Student: The target is a helix-turn-helix domain protein from Tepidanaerobacter: MNIGHRIKQIRIAKGLQGIQLAEKVGITNVYLSYLENGTKIPSIETLQKICDALGITLSEFFMDENANLPPEYQELIENVKVLSPKQLELLNEFLKTLRQ

The starting binder is an antibody Fv: VH: QVQLVQSGAEVKKPGASVKVSCKAFRMIYPKSRIHWVRQAPGQGLEWVGWIRLDDGETNYAQKFQGRVTMTRDTSISTAYMELSRLRSDDTAVYYCARARVVFEDLNIWGQGTMVTVSS VL: DIQMTQSPSSVSASVGDRVTIACRASESTGKPANWYQQRPGKAPQLLIYADDFLQSGVPSRFSGSGSGTDFTLTINSLQPEDFATYYCQQNYNDRATFGGGTKLEIK

Predicted complex (target, then binder):
Amino acid sequence: MNIGHRIKQIRIAKGLQGIQLAEKVGITNVYLSYLENGTKIPSIETLQKICDALGITLSEFFMDENANLPPEYQELIENVKVLSPKQLELLNEFLKTLRQ
Amino acid sequence: QVQLVQSGAEVKKPGASVKVSCKAFRMIYPKSRIHWVRQAPGQGLEWVGWIRLDDGETNYAQKFQGRVTMTRDTSISTAYMELSRLRSDDTAVYYCARARVVFEDLNIWGQGTMVTVSS
Amino acid sequence: DIQMTQSPSSVSASVGDRVTIACRASESTGKPANWYQQRPGKAPQLLIYADDFLQSGVPSRFSGSGSGTDFTLTINSLQPEDFATYYCQQNYNDRATFGGGTKLEIK
């Protein structure tokens, strides 16, 4: 993932100019430009402040919305949805044994 | 690939209702909104509304408020749009489309469902 | 409610031409525009999101821009597969609004 490119994409999607985001974060427009073009990499603290200013969570920042569920997992999820709470509990206990 | 597959074509009389389905295959993110967009023959795209799959929250275009109901069945990853009190000018292809959570763009579209309203 | 006005409603052009399609919002919302391509008999497809970012698989001859109420889609060096209808779209107050469309026809 290109962190700077993603900052820029989300900023534009949220309708913010670079200077507006920089002001909300408390950084210079020049520094934000360096982050967006990849010249500098933000600290986790700075990235959190950027996400707060964008109105998203850090988890959403790293979300790959183009990801898809593998076909075999689609069937599994549909099958699991018909299980009783007790059956689901037993399934989860079985799955834990497979993780070591 | 995320894929949206819609129910088949419908022919209805004025005053009836139609319910179109949109099944999402391989979609991971239940917070995604499923939009409904219609297109009358030879015309442009017209937004009908959206439903969010995880909690069922809806937002309807004002033109359709009171006539449209959107629902979903999370167990089969399917959204529904029901349009009531049909008129001849409701004749259109009805598309469902997935909006990304962060970018809100309609990046995956169903194949469309033709609904014909004729006396 | 916001209106999105596209111009021209149709344009006739030749393979290799450069075409610019305009979209104007009825008021400044601060929101970006998305662009969709619809080939005859097919569902629309996302072409450009957030003003100027290309959807995966979209050729670089497509570009977008936006400022205030004015948004453009530019197609450089038209190819035969580019003859389609193009729609702009904006999200505002959690509602989507489409432009009226621009039909690009072969001359």

Where do they meet?

Tutor: All structures and outcomes here are computed, not measured. H: and L: mark the binder's heavy and light chains, each numbered sequentially; target residues have no prefix. CDR-H3 and the light chain meet the helix carrying Gln9, Ile10, Ile12 and Ala13. CDR-H3 also reaches Glu60 and Glu65, while CDR-H1 follows the loop from Met63 to Leu69.

Student: Each step is compared with the incumbent, the best design so far. Does L:Ala50Trp weaken the interaction?

Tutor: Yes, it greatly weakens the predicted interaction. This CDR-L2 alanine rests against Ala13, probably leaving too little room for an indole. The variant cannot be placed reliably, so that remains an inference.

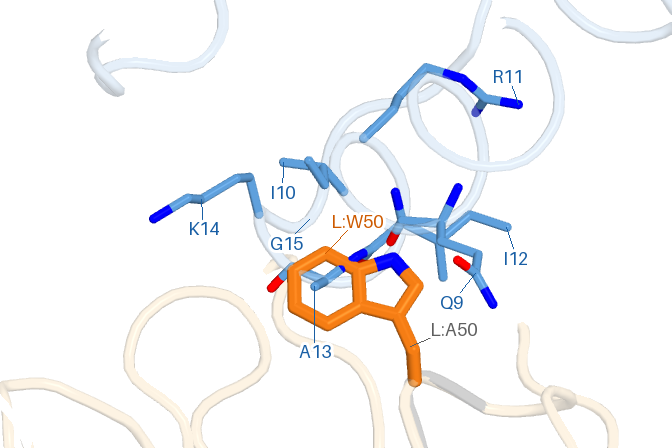
L:Ala50Trp overlaid on the earlier pose near Ile12 and Ala13, with the old side chain gray, the new one orange and target residues blue. Only one of the repeated predictions is pictured each time, with dashes for its possible hydrogen bonds; a bond that most other predictions lack is treated as absent in the text.

Student: What's the binding verdict on L:Asp51Glu?

Tutor: Indifferent: no real change is predicted. Either acid only grazes Ile12 from CDR-L2, so the extra length seems to add little. The start remains the incumbent.

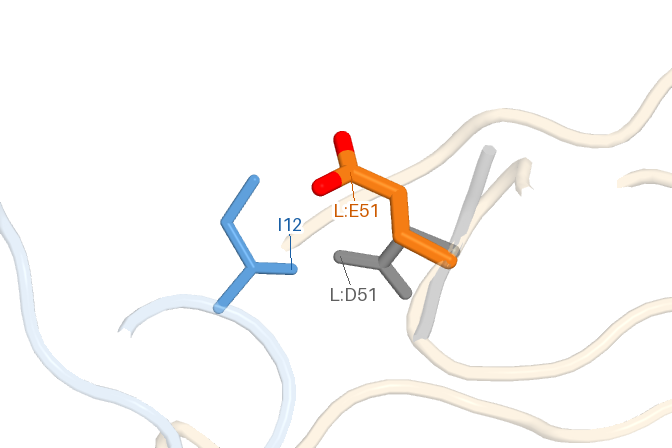
L:Asp51Glu beside Ile12.

Student: Suppose I introduce H:Arg26Gly and H:Arg100Tyr. What happens to binding?

Tutor: Predicted binding decreases. In CDR-H1, H:Arg26 lies against Asn68, Leu69 and Pro71 and hydrogen-bonds to Leu69 and Gln74. In CDR-H3, H:Arg100 rests on Glu65. The variant's placement is uncertain, and neither substitution can be blamed alone.

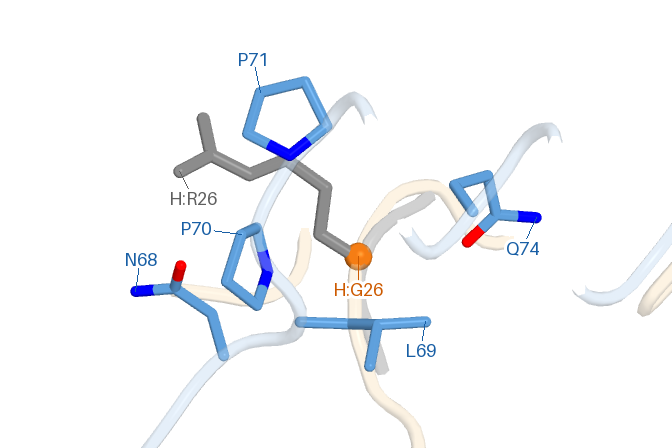
H:Arg26Gly overlaid on the earlier pose near Asn68, Leu69 and Pro71.

Student: Does H:Arg98Asn give the target a stronger partner than the incumbent?

Tutor: No, an equivalent one in the model. This CDR-H3 arginine hydrogen-bonds to the Glu65 backbone, whereas the shorter asparagine makes no lasting contact. The binder shifts and loses further contacts with Glu65 and Asn68, so the contacts do not explain the tie.

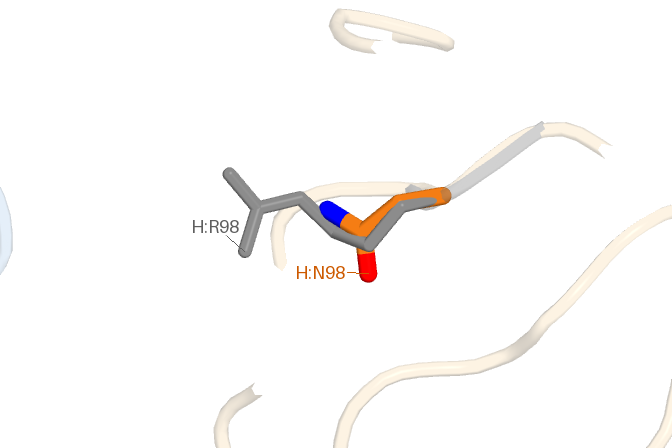
H:Arg98Asn, with the old binder superposed on the new pose.

Student: Is binding enhanced by H:Arg26Gly with H:Ile28Leu?

Tutor: No, predicted binding is essentially unaltered. Glycine gives up the arginine's hydrogen bonds and only brushes Leu69, while leucine loses the isoleucine's packing there. The binder repositions, perhaps compensating: H:Gln1 forms a backbone hydrogen bond with Ala67, and H:Gln3 and H:Phe25 meet Ile77. Neither substitution is kept.

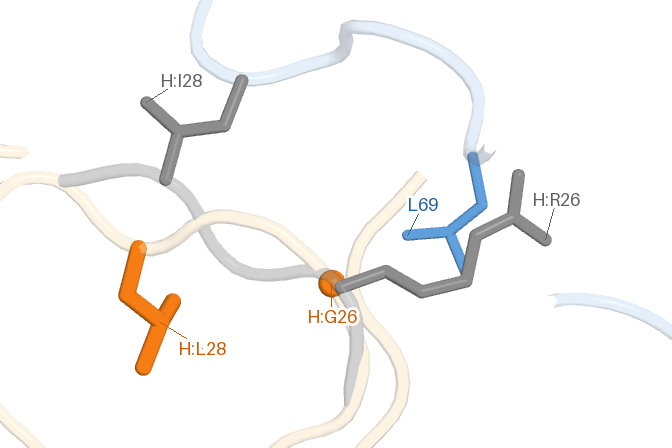
H:Arg26Gly and H:Ile28Leu near Leu69, with the old binder superposed on the new pose.

Student: Quick question: does L:Tyr49Phe make it bind better?

Tutor: Yes, predicted binding goes up, and this becomes the incumbent. The framework tyrosine hydrogen-bonds to Gln9, which phenylalanine only skims. Elsewhere, H:Ser77 gains a hydrogen bond to Lys81. The hydroxyl may not repay the cost of shedding its water, but the local contacts do not establish why removing it helps.

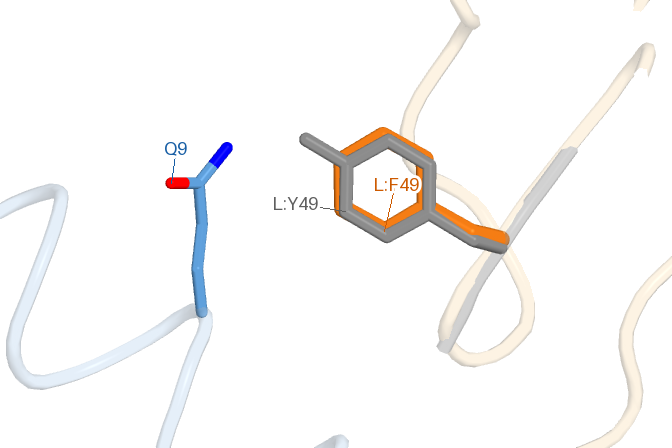
L:Tyr49Phe beside Gln9.

Student: Does H:Val101Leu weaken the interaction?

Tutor: No, the modelled interaction is essentially unaffected. This CDR-H3 position keeps its backbone hydrogen bond to Glu65 while its packing moves from Glu65 to Glu60 and Met63. L:Phe49 also settles against Gln9. The backbone bond may matter more than the choice between these side chains, and valine stays.

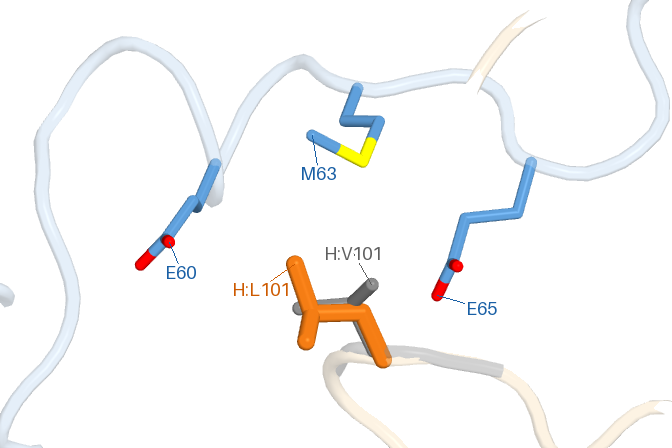
H:Val101Leu with Glu60, Met63 and Glu65.

Student: What's the verdict on H:Val102Tyr?

Tutor: Unfavorable: much weaker predicted binding. This CDR-H3 valine nestles against Ile10 and Glu60, with its backbone bonded to Glu65. No dependable pose emerges for tyrosine, whose ring is plausibly too large for the space.

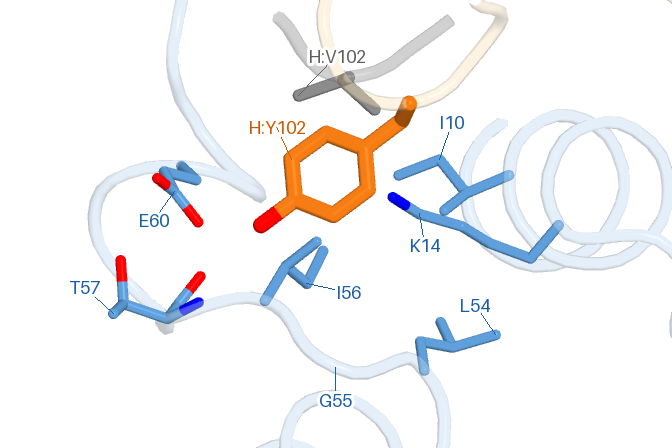
H:Val102Tyr overlaid on the earlier pose near Ile10, Ile56 and Glu60.

Student: If I combine H:Arg26Gly with H:Val102Pro, what happens?

Tutor: Predicted binding stays put, as does the incumbent. Glycine lets go of the target loop. Proline keeps the Ile10 contact, but loses Glu60 and has no amide hydrogen to offer Glu65. The pose shifts, breaking the H:Lys23 salt bridge to Glu78 and some H:Ile28 packing. New contacts may offset this: H:Tyr29 and H:Val101 meet Glu60, and H:Phe103 meets Arg6.

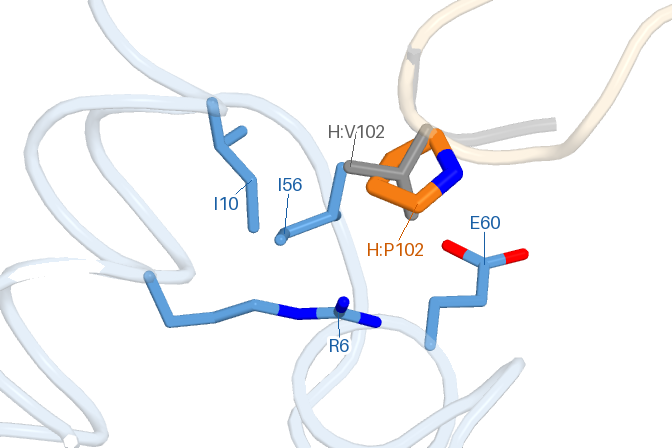
H:Val102Pro near Ile10 and Glu60, with the old binder superposed on the new pose.

Student: Does L:Pro32Met give the target a stronger partner?

Tutor: No, a far weaker one is predicted. This CDR-L1 proline sits against Ile12 and Ala13. A long, flexible methionine could crowd the helix or loosen the binder's loop, though its placement is too uncertain to tell.

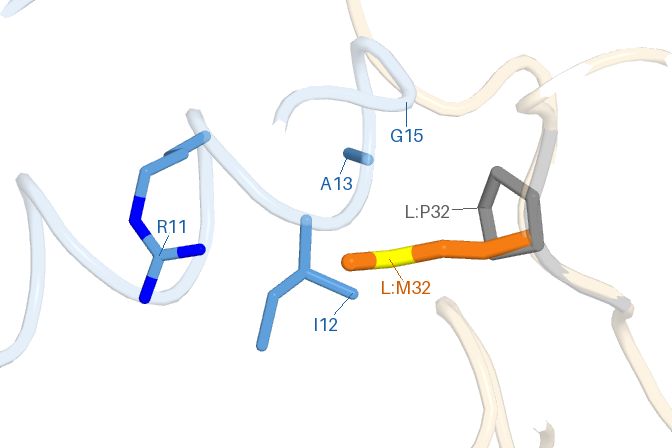
L:Pro32Met overlaid on the earlier pose near Ile12 and Ala13.

Student: Is binding enhanced by H:Phe103Leu?

Tutor: Yes, predicted binding is enhanced, and leucine joins L:Phe49 in the incumbent. This CDR-H3 position keeps Gln9 and Ile10, gives up packing on Ala13 and gains a backbone hydrogen bond to Glu65. A smaller hydrophobic side chain may let the loop seat better. Other contacts rearrange too: H:Arg100 bonds to Asn66, while L:Ala50 leaves Ala13 and L:Phe53 leaves Ile12.

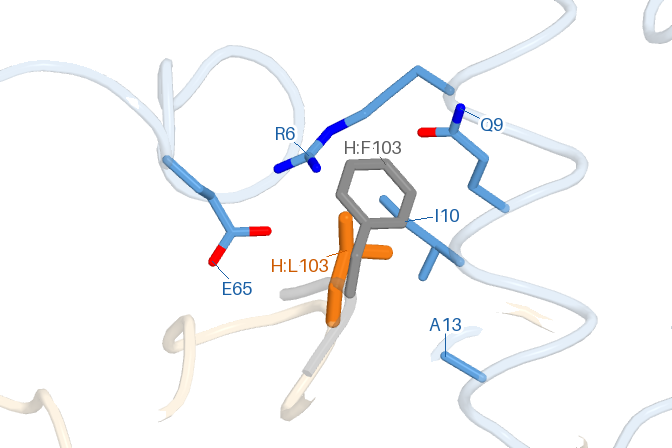
H:Phe103Leu with Gln9, Ile10, Ala13 and Glu65.

Student: Do H:Val101Tyr and H:Leu103Asn together make it bind better?

Tutor: No, it is predicted to bind far worse. Tyrosine retains Met63 and the Glu65 bond and adds Glu60. Asparagine loses its position's Glu65 bond and only grazes the helix, while H:Arg26 loses bonds as CDR-H1 contacts rearrange. A polar amide may suit Ile10 poorly, but this step does not separate the two substitutions.

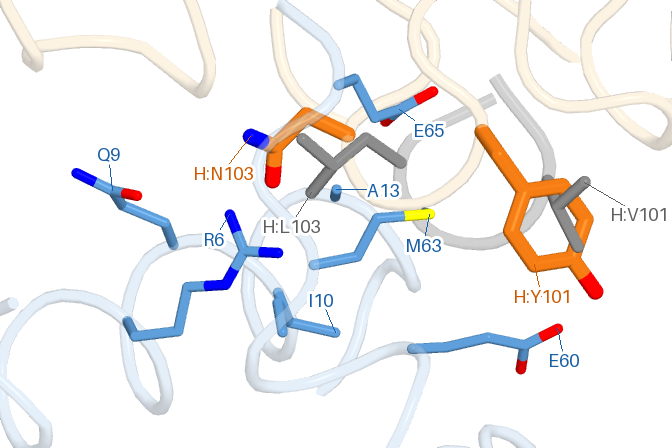
H:Leu103Asn and H:Val101Tyr with Gln9, Ile10, Glu60, Met63 and Glu65.

Student: Does H:Arg26Glu with L:Phe53His weaken the interaction?

Tutor: Yes, the computed interaction weakens sharply. In the incumbent, H:Arg26 engages Asn68, Leu69 and Gln74, while L:Phe53 in CDR-L2 covers His5, Lys8 and Gln9. The pair reverses a charge and makes a ring more polar. With no trustworthy pose, either could be responsible.

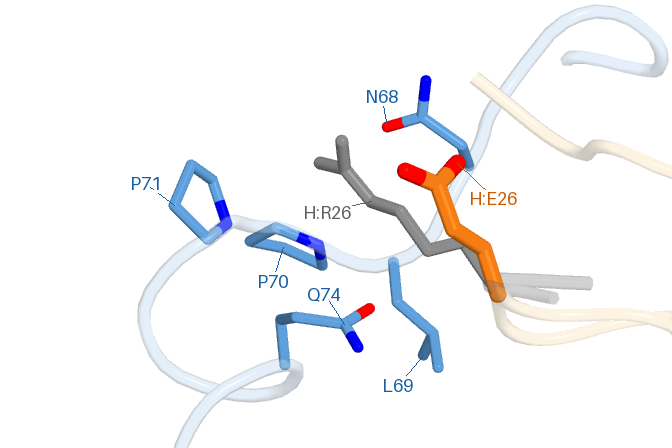
H:Arg26Glu overlaid on the earlier pose near Asn68, Leu69 and Gln74.

Student: What's the verdict on L:Phe53His alone?

Tutor: Unfavorable: far weaker predicted binding. Histidine keeps Gln9 but loses His5 and Lys8, suggesting that this helix face needs a larger, less polar ring. That could account for the previous step, leaving the effect of H:Arg26Glu unknown.

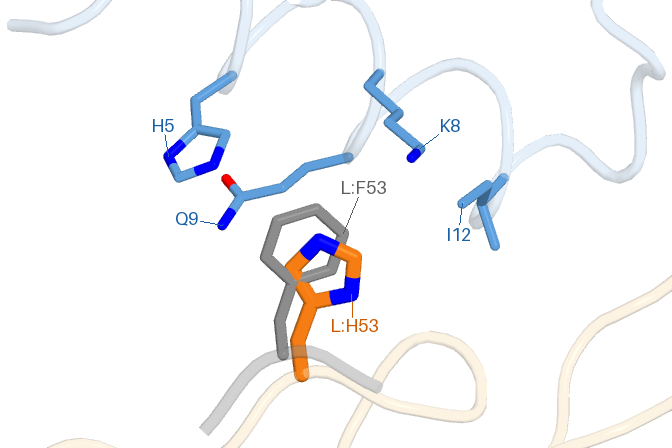
L:Phe53His with His5, Lys8, Gln9 and Ile12.

Student: Say I introduce H:Leu103Val. What happens to binding?

Tutor: It is expected to decrease. Valine preserves the backbone bond to Glu65 but loses the packing against Gln9 and Ile10, probably because it is too short. H:Asn107 also loses its hydrogen bond to Asn66.

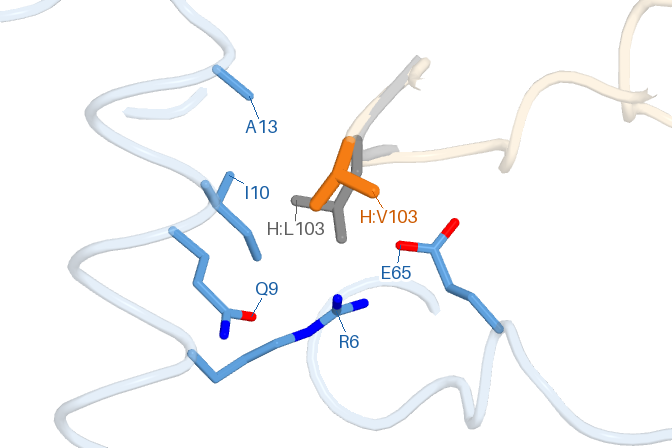
H:Leu103Val with Gln9, Ile10 and Glu65.

Student: Do L:Lys31Met and L:Asp52Glu give the target a stronger partner?

Tutor: Yes, a stronger one is predicted, and both are kept. In CDR-L1, lysine lies against Lys14, whereas methionine only brushes Ala13, Lys14 and Gly15. In CDR-L2, aspartate has no stable contact, but the longer glutamate forms a salt bridge with Lys8. Removing a like charge and adding an opposite one may both help, though neither is tested alone.

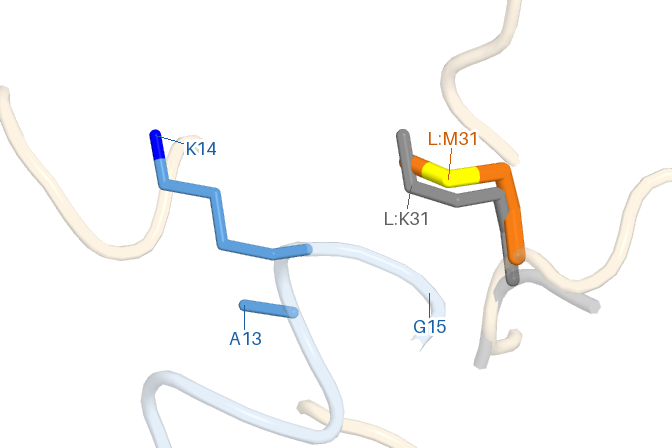
L:Lys31Met with Ala13, Lys14 and Gly15.

Student: Which design ranks best overall?

Tutor: The one carrying H:Phe103Leu, L:Lys31Met, L:Tyr49Phe and L:Asp52Glu. It has a confidently modelled interface and is predicted to bind far better than the start: VH: QVQLVQSGAEVKKPGASVKVSCKAFRMIYPKSRIHWVRQAPGQGLEWVGWIRLDDGETNYAQKFQGRVTMTRDTSISTAYMELSRLRSDDTAVYYCARARVVLEDLNIWGQGTMVTVSS VL: DIQMTQSPSSVSASVGDRVTIACRASESTGMPANWYQQRPGKAPQLLIFADEFLQSGVPSRFSGSGSGTDFTLTINSLQPEDFATYYCQQNYNDRATFGGGTKLEIK

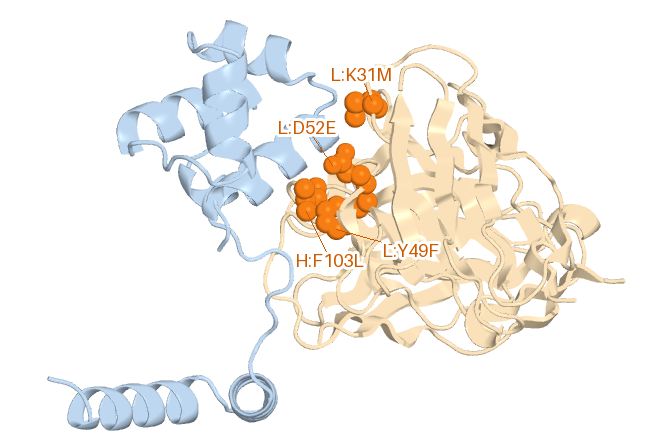
The whole final complex, with the target pale blue, the binder pale orange and side chains that differ from the start as orange spheres.

Student: What does this target want from a binder?

Tutor: The predictions favor a CDR-H3 whose backbone hydrogen-bonds to Glu65 from H:Val101, H:Val102 and H:Leu103, with modest hydrophobic side chains facing Ile10. Leucine outranks both phenylalanine and valine at H:103, and compact valine suits H:102. CDR-H1 lines the target loop through H:Arg26, H:Ile28 and H:Tyr29, although some repositioned variants fare as well without that arginine.

On the light chain, they favor phenylalanines at L:49 and L:53 against Gln9, and small L:Pro32 and L:Ala50 against Ile12. Beside the target's lysines, they prefer neutral L:Met31 together with acidic L:Glu52. They argue against bulk at L:32, L:50 and H:102, histidine at L:53, and the pairs H:Val101Tyr with H:Leu103Asn and H:Arg26Gly with H:Arg100Tyr.